Client: I have a minibinder of 81 residues aimed at a DNA-directed RNA polymerase specialized sigma subunit from Bacillaceae.

The target sequence is: MVNITKMNEKEIYEYFFEKVYKATFYILKNEELAKDATHDTFIKVFKNLGKINDHSKLSAWITTIATRTAIDIYNKNNRQSTRMFEEENYISTTNEFNDERDEIEYYLADLRPKYKQILILKYLDGLSEKEIANLLSLKLGTVKSRIYRAKQKIYRQYHSGGESKLEE

The starting design is: SLEMFEKAINLFVPVGLHENAVERVRRLIKKGKLNVDAAVRFVRIIRDAYREQGEPELFEKHKKILVKHASEELKEPIENV

A model of the two together, with the target as the first chain:
Amino acid sequence: MVNITKMNEKEIYEYFFEKVYKATFYILKNEELAKDATHDTFIKVFKNLGKINDHSKLSAWITTIATRTAIDIYNKNNRQSTRMFEEENYISTTNEFNDERDEIEYYLADLRPKYKQILILKYLDGLSEKEIANLLSLKLGTVKSRIYRAKQKIYRQYHSGGESKLEE
Amino acid sequence: SLEMFEKAINLFVPVGLHENAVERVRRLIKKGKLNVDAAVRFVRIIRDAYREQGEPELFEKHKKILVKHASEELKEPIENV
């Protein structure tokens, strides 16, 4: 595992690039927008890096910036998207599971961005609810409620009850 | 990557998708995509999830099925979870 203590900007970019890209892609579901969001994220990170005294907190901080940046781009594109969604509707998006698809992408696919963000921070970046509340400037109760609702939406859509039949 | 599969399995458990997690691990085992260390780690995650849910017998049933589909080198390590 890589030691992230005392990383310079190039090392931070290279170490976090994949994580940032995946976080933005889970929200945006579009490669070009995710690349834009990734670029914007690192610009914001480097403009504000001096405010972080403890580089052990970089992952949480960078992921928060990444998901917020992606949400901002998502919202901007939705305000413009009455025209652009019509063109993207020609691109077949399948929600079929297969072994080659990123499983996280599959289970998050139909969630609203705020629910994707909370699950990314909680379960992919491993943050406590208190840490998330501080990073997002939300009340702890709001964080708990949002996590609960996100989990419920995934459970209702993907629960495999008796449909997953394991052979004897 | 196996790290991404581990993160995905850890998402399934808190959501309550325990059987989906078992099915995914079964497919990876059947395809020969897991080394011994990864197989043990994923089966332990599933075990702990079912134990916390109060269903240790259901975990044991799933484990027997996973062992049945495993290559010979994985059978004993999985069985010992």

How does it sit on the target?

Consultant: The predictions don't settle on a placement, so its contacts can't be described reliably. All structures and binding changes discussed here are computed, not measured.

Client: Each mutant is built on the running best and compared with it, beginning with the starting design. What does p.Leu17Tyr do, in the loop after the binder's first helix?

Consultant: It is predicted to diminish binding, so Leu17 stays. A branched hydrocarbon gives way to a larger ring with a hydroxyl, but neither version has a dependable placement that could explain the loss.

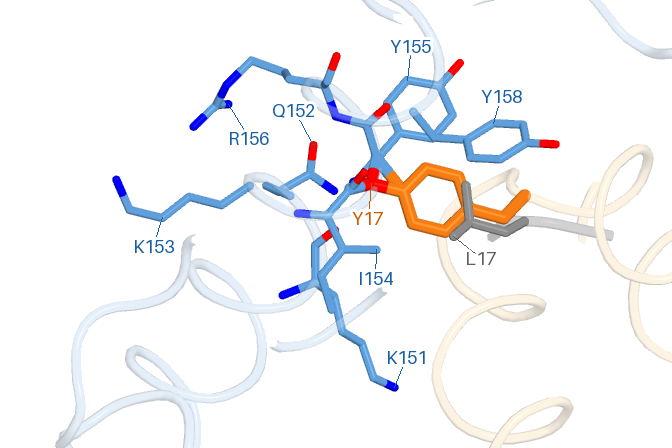
The p.Leu17Tyr site, with the old side chain gray, the new one orange, and target residues including Ile154, Tyr155 and Tyr158 blue. In every panel, a dashed line is a polar contact in that particular model; some don't hold up in repeat predictions, and the text doesn't count them.

Client: What about p.Asn20Gly, in helix 2?

Consultant: Predicted affinity is lower, and Asn20 is kept. Glycine removes a polar side chain and tends to loosen helices. Either could matter, though the binder's position remains too uncertain to tell.

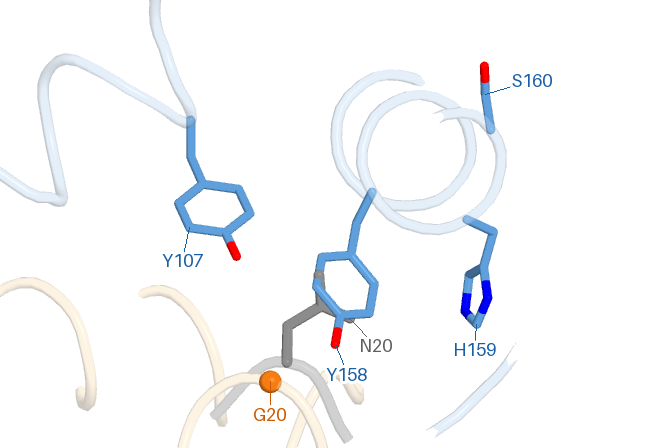
The p.Asn20Gly site with target Tyr107, Tyr158, His159 and Ser160.

Client: And p.Arg24Ala, a turn further along that helix?

Consultant: This mutant underperforms in silico, leaving the starting design as the running best. It trims a long, positive side chain to a methyl group, and again there are no trustworthy contacts to interpret.

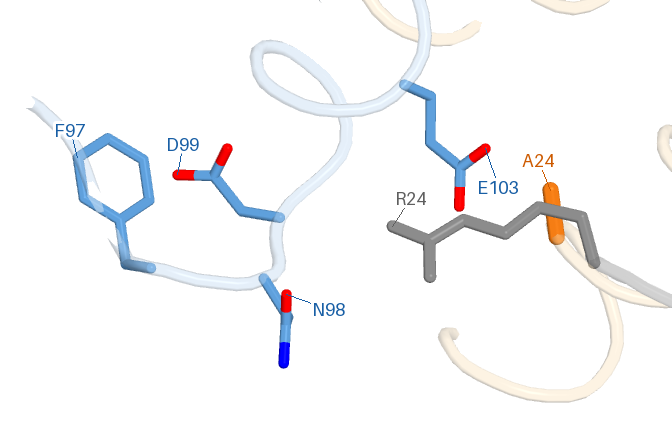
The p.Arg24Ala substitution with target Phe97, Asn98, Asp99 and Glu103.

Client: How does p.Arg24Tyr fare at the same position?

Consultant: It is predicted to boost binding greatly and becomes the running best. The binder now takes a well-defined position, with its Tyr24 resting against target Glu103. Since alanine is unfavorable, removing arginine seems insufficient. My inference is that this site suits a side chain with some reach and no positive charge.

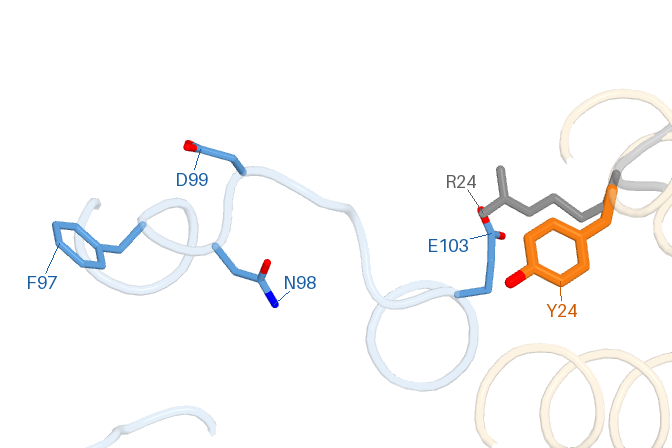
The p.Arg24Tyr substitution with target Phe97, Asn98, Asp99 and Glu103.

Client: With Tyr24 in place, what does p.Pro14Asp do in helix 1?

Consultant: Predicted affinity is much higher, so Asp14 is carried forward too. Proline lies against target Tyr123 and makes a backbone hydrogen bond to target Lys151. Aspartate gives up that bond, but keeps the Tyr123 packing and adds a hydrogen bond to that tyrosine. Elsewhere, binder Lys7 gains a hydrogen bond to the backbone of target Leu124, and binder Phe12 meets target Glu103. The helix may be seating better as a whole.

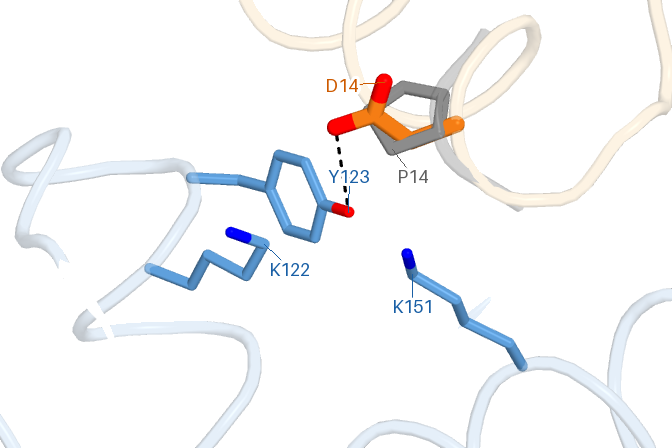
A close-up of p.Pro14Asp with target Lys122, Tyr123 and Lys151.

Client: What if that residue then changes through p.Asp14Leu?

Consultant: That is expected to hurt badly, and Asp14 stays. Leucine still touches target Tyr123, but its side chain cannot hydrogen bond. Binder Val15 also loses its packing against target Tyr155. A potentially repulsive approach between binder Arg27 and target Arg101 disappears, apparently without compensating. Taken with proline, this suggests that Tyr123 favors a polar partner over packing alone.

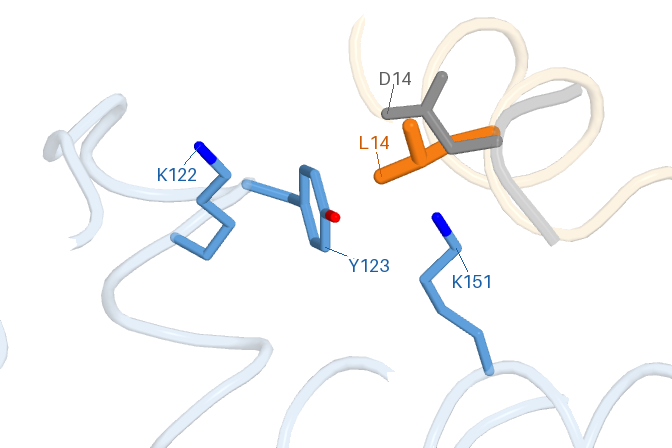
A close-up of p.Asp14Leu with target Lys122, Tyr123 and Lys151.

Client: How about p.Lys33Leu, in the loop after helix 2?

Consultant: Predicted binding is about the same, so the substitution isn't adopted. Both side chains only graze target Glu100, which suggests that the lysine's charge contributes little here.

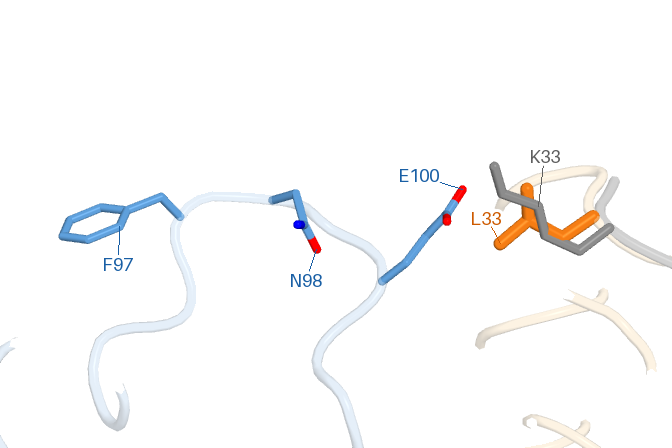
The p.Lys33Leu site with target Phe97, Asn98 and Glu100.

Client: Back in helix 1, what comes of p.Phe12Tyr?

Consultant: It is predicted to diminish binding and is set aside. Both rings pack against target Glu103 and Tyr107. Tyrosine adds hydrogen bonds to both, and binder Ala8 gains contact with Glu103, so the contacts alone don't explain the loss. Possibly the new bonds fail to repay the cost of stripping water from the hydroxyl.

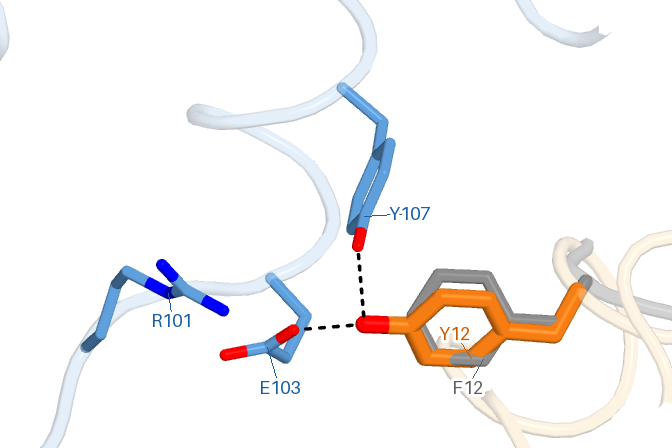
The p.Phe12Tyr substitution with target Arg101, Glu103 and Tyr107.

Client: What happens with p.Asn20Val in helix 2?

Consultant: This mutant underperforms by a wide margin in silico, so Asn20 remains. In the running best, the asparagine hydrogen bonds to target Tyr107. Valine replaces that bond with simple packing, and a new salt bridge between binder Lys33 and target Glu100 doesn't rescue it. Glycine and valine both lack the amide and are both mediocre or poor in helices, so lost bonding and altered helix geometry are plausible causes.

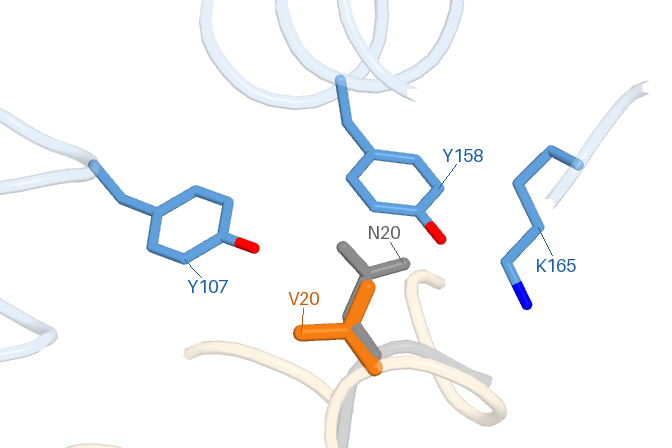
A close-up of p.Asn20Val with target Tyr107, Tyr158 and Lys165.

Client: And p.Phe12Ile, in helix 1?

Consultant: It is expected to help, and Ile12 joins Asp14 and Tyr24 in the running best. Isoleucine keeps the packing against target Tyr107 and lets go of target Glu103, which binder Ala8 now touches. That Ala8 contact also appears in the tyrosine mutant, so it can't by itself explain the gain. A smaller, nonpolar side chain may simply fit beside Tyr107 better than either ring.

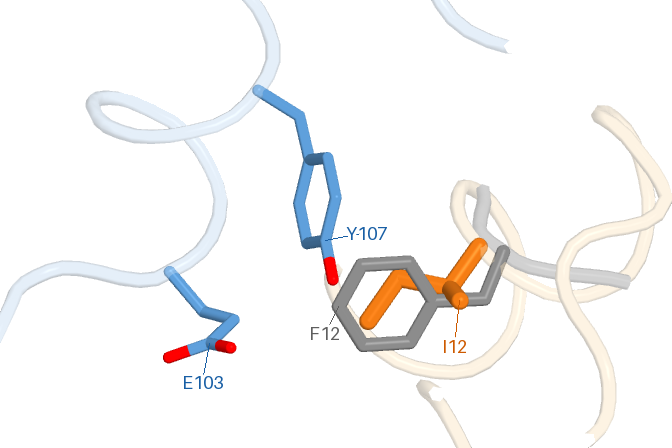
The p.Phe12Ile site with target Glu103 and Tyr107.

Client: What does removing a hydroxyl in helix 2 do, with p.Tyr24Phe?

Consultant: Predicted affinity is essentially unchanged, and Tyr24 is retained. Phenylalanine leans on target Glu103 as tyrosine does, so the hydroxyl looks dispensable.

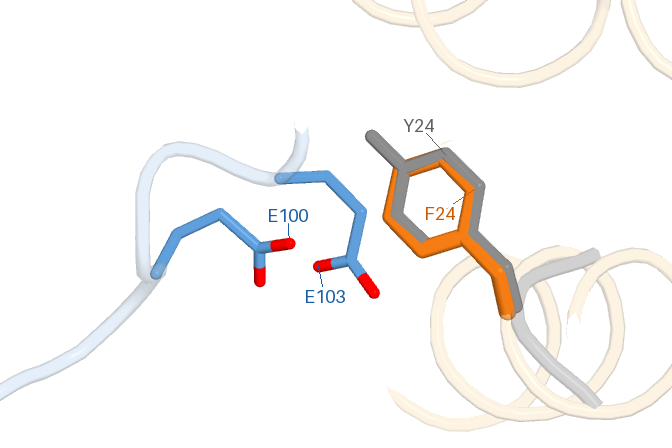
The p.Tyr24Phe substitution with target Glu100 and Glu103.

Client: Over in helix 4, how does p.His62Met compare?

Consultant: It performs about equally in silico, so His62 stays. Histidine touches Leu166 in the target's tail, whereas methionine finds no lasting partner. That contact seems to be worth little.

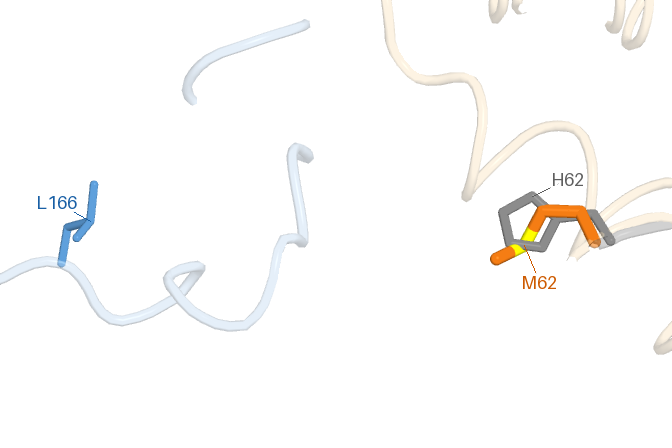
A close-up of p.His62Met with target Leu166.

Client: What about reversing a charge in helix 2, with p.Glu19Lys?

Consultant: It is expected to make little difference and isn't carried forward. Glutamate just brushes target Ser164 and Leu166, while lysine lies against target Glu163. Despite their opposite charges, no salt bridge is predicted, perhaps because that end of the target is flexible and exposed to water.

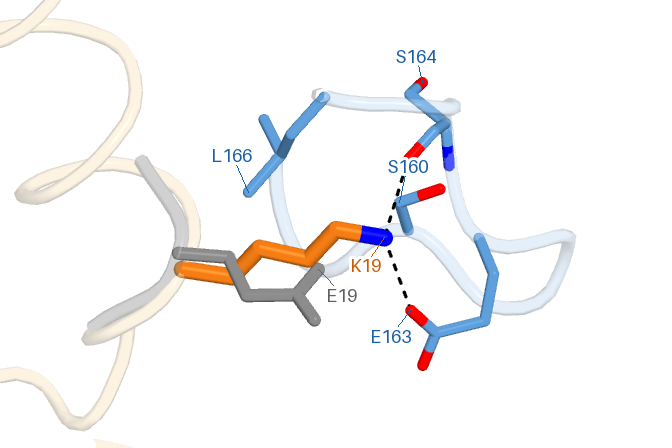
The p.Glu19Lys site with target Ser160, Glu163, Ser164 and Leu166.

Client: And p.Tyr24Glu, in the same helix?

Consultant: Predicted affinity holds roughly level, so the running best keeps Tyr24. The contacts do shift considerably. In place of the ring's packing against target Glu103, glutamate forms a salt bridge with target Arg101 and both packs against and hydrogen bonds to target Tyr107. It also brings its negative charge close to that of Glu103.

Binder Met4 and Phe5 gain contacts with target Tyr26 and Glu103, respectively. Meanwhile, binder Asn20 loses its hydrogen bond to Tyr107, and binder Arg27 loses its salt bridge to Glu103. The gains and losses appear to cancel, so a ring isn't the only option here.

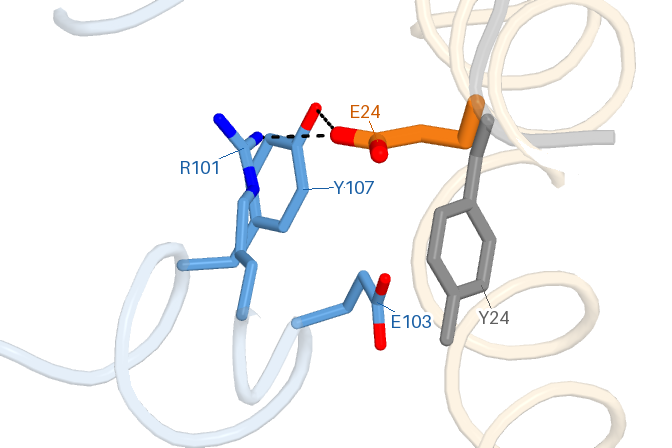
The p.Tyr24Glu substitution with target Arg101, Glu103 and Tyr107.

Client: What does p.Leu74Met do in helix 5?

Consultant: Binding is predicted to stay much as it is, and Leu74 remains. One hydrophobic side chain replaces another, and neither is in sustained contact with the target.

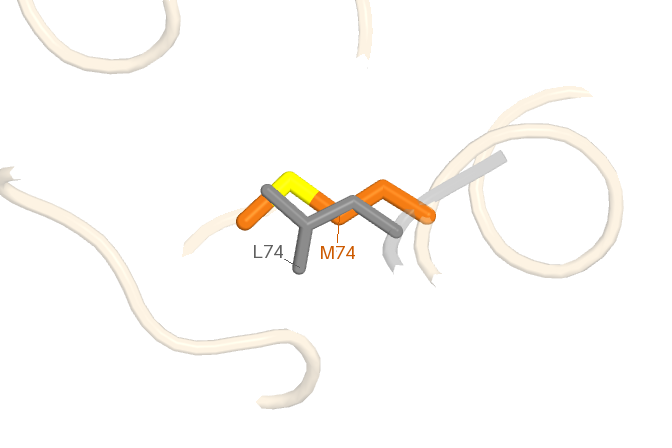
The p.Leu74Met site, with no target residue near enough to draw.

Client: How does the loop substitution p.Lys33Arg fare?

Consultant: It roughly ties in silico, so Lys33 is kept. In the present running best, lysine rests against target Glu100. Arginine preserves the charge but doesn't hold that contact. As with leucine, the position seems tolerant.

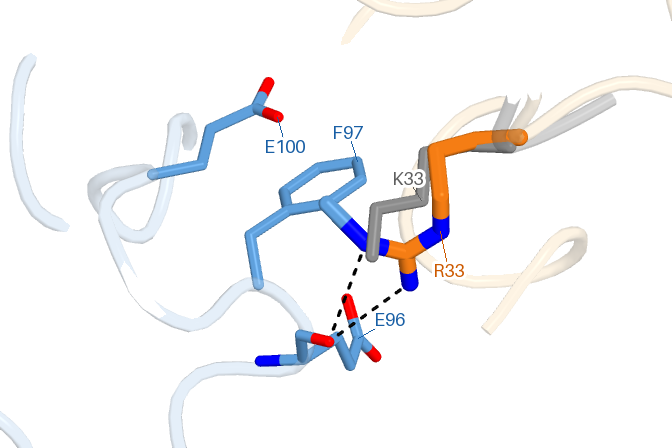
A close-up of p.Lys33Arg with target Glu96, Phe97 and Glu100.

Client: What about p.Leu17Glu, in the loop between helices 1 and 2?

Consultant: It is predicted to diminish binding sharply, and Leu17 stays. In the running best, leucine nestles among target Tyr107, Tyr155, Tyr158 and His159. With glutamate, the binder no longer has a reliable placement. Burying a charge among those rings is probably costly. The earlier loss with tyrosine, though in a different background, suggests that size and shape matter too.

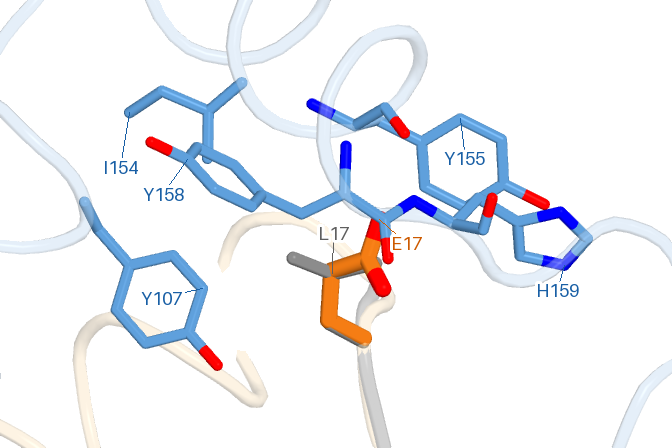
The p.Leu17Glu mutant laid onto the earlier design's pose, with target Tyr107, Ile154, Tyr155, Tyr158 and His159.

Client: And p.His62Glu, in helix 4?

Consultant: Predicted affinity hardly moves, so His62 is retained. Like methionine, glutamate loses the contact with target Leu166 at no evident cost, which again suggests a peripheral role.

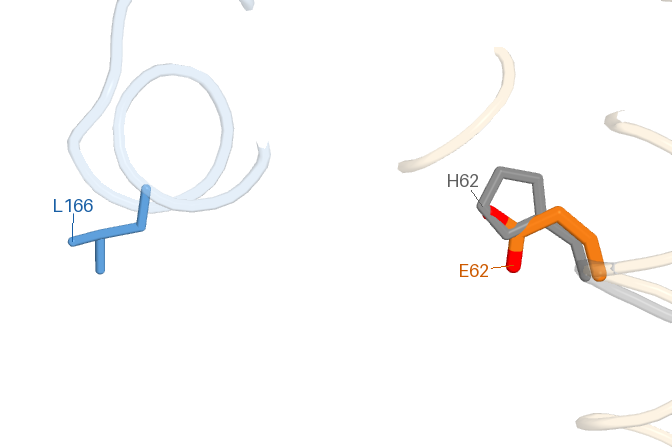
The p.His62Glu site with target Leu166.

Client: Which design comes out best overall?

Consultant: The one combining p.Phe12Ile, p.Pro14Asp and p.Arg24Tyr. Its predicted affinity is far higher than the starting design's, and its interface is modelled with confidence.

Its sequence is: SLEMFEKAINLIVDVGLHENAVEYVRRLIKKGKLNVDAAVRFVRIIRDAYREQGEPELFEKHKKILVKHASEELKEPIENV

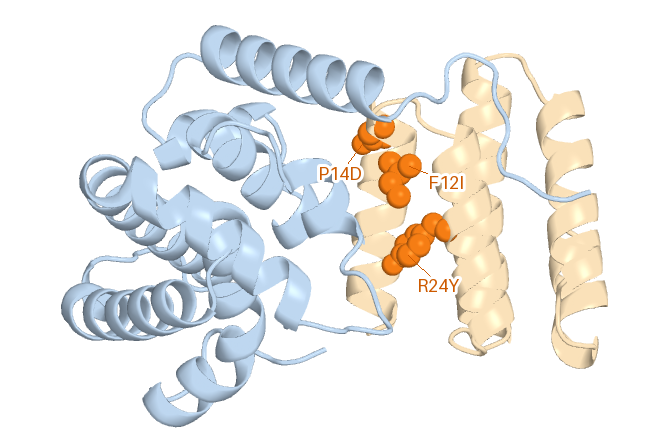
The whole final complex, with the target pale blue, the binder pale orange, and the side chains that differ from the start as orange spheres.

Client: So what does this target want from a binder?

Consultant: The predictions favor aliphatic side chains against the aromatic residues of the target's helices. Binder Leu17 sits among target Tyr107, Tyr155, Tyr158 and His159, and binder Ile12 also meets Tyr107. Binder Leu11 and Val15 extend the packing to target Tyr123 and Tyr155, respectively, though no mutant tests them directly.

They also favor short polar side chains that hydrogen bond to the target's tyrosines: binder Asp14 to Tyr123, and binder Asn20 to Tyr107. At binder position 24, near target Glu103, tyrosine, phenylalanine and glutamate serve about equally. The substitutions at binder positions 19, 33, 62 and 74 leave predicted binding little changed.

In the binder, the predictions argue against glutamate or tyrosine at 17, proline or leucine at 14, glycine or valine at 20, and arginine or alanine at 24. At 12 they prefer isoleucine to either ring, even when tyrosine offers extra hydrogen bonds.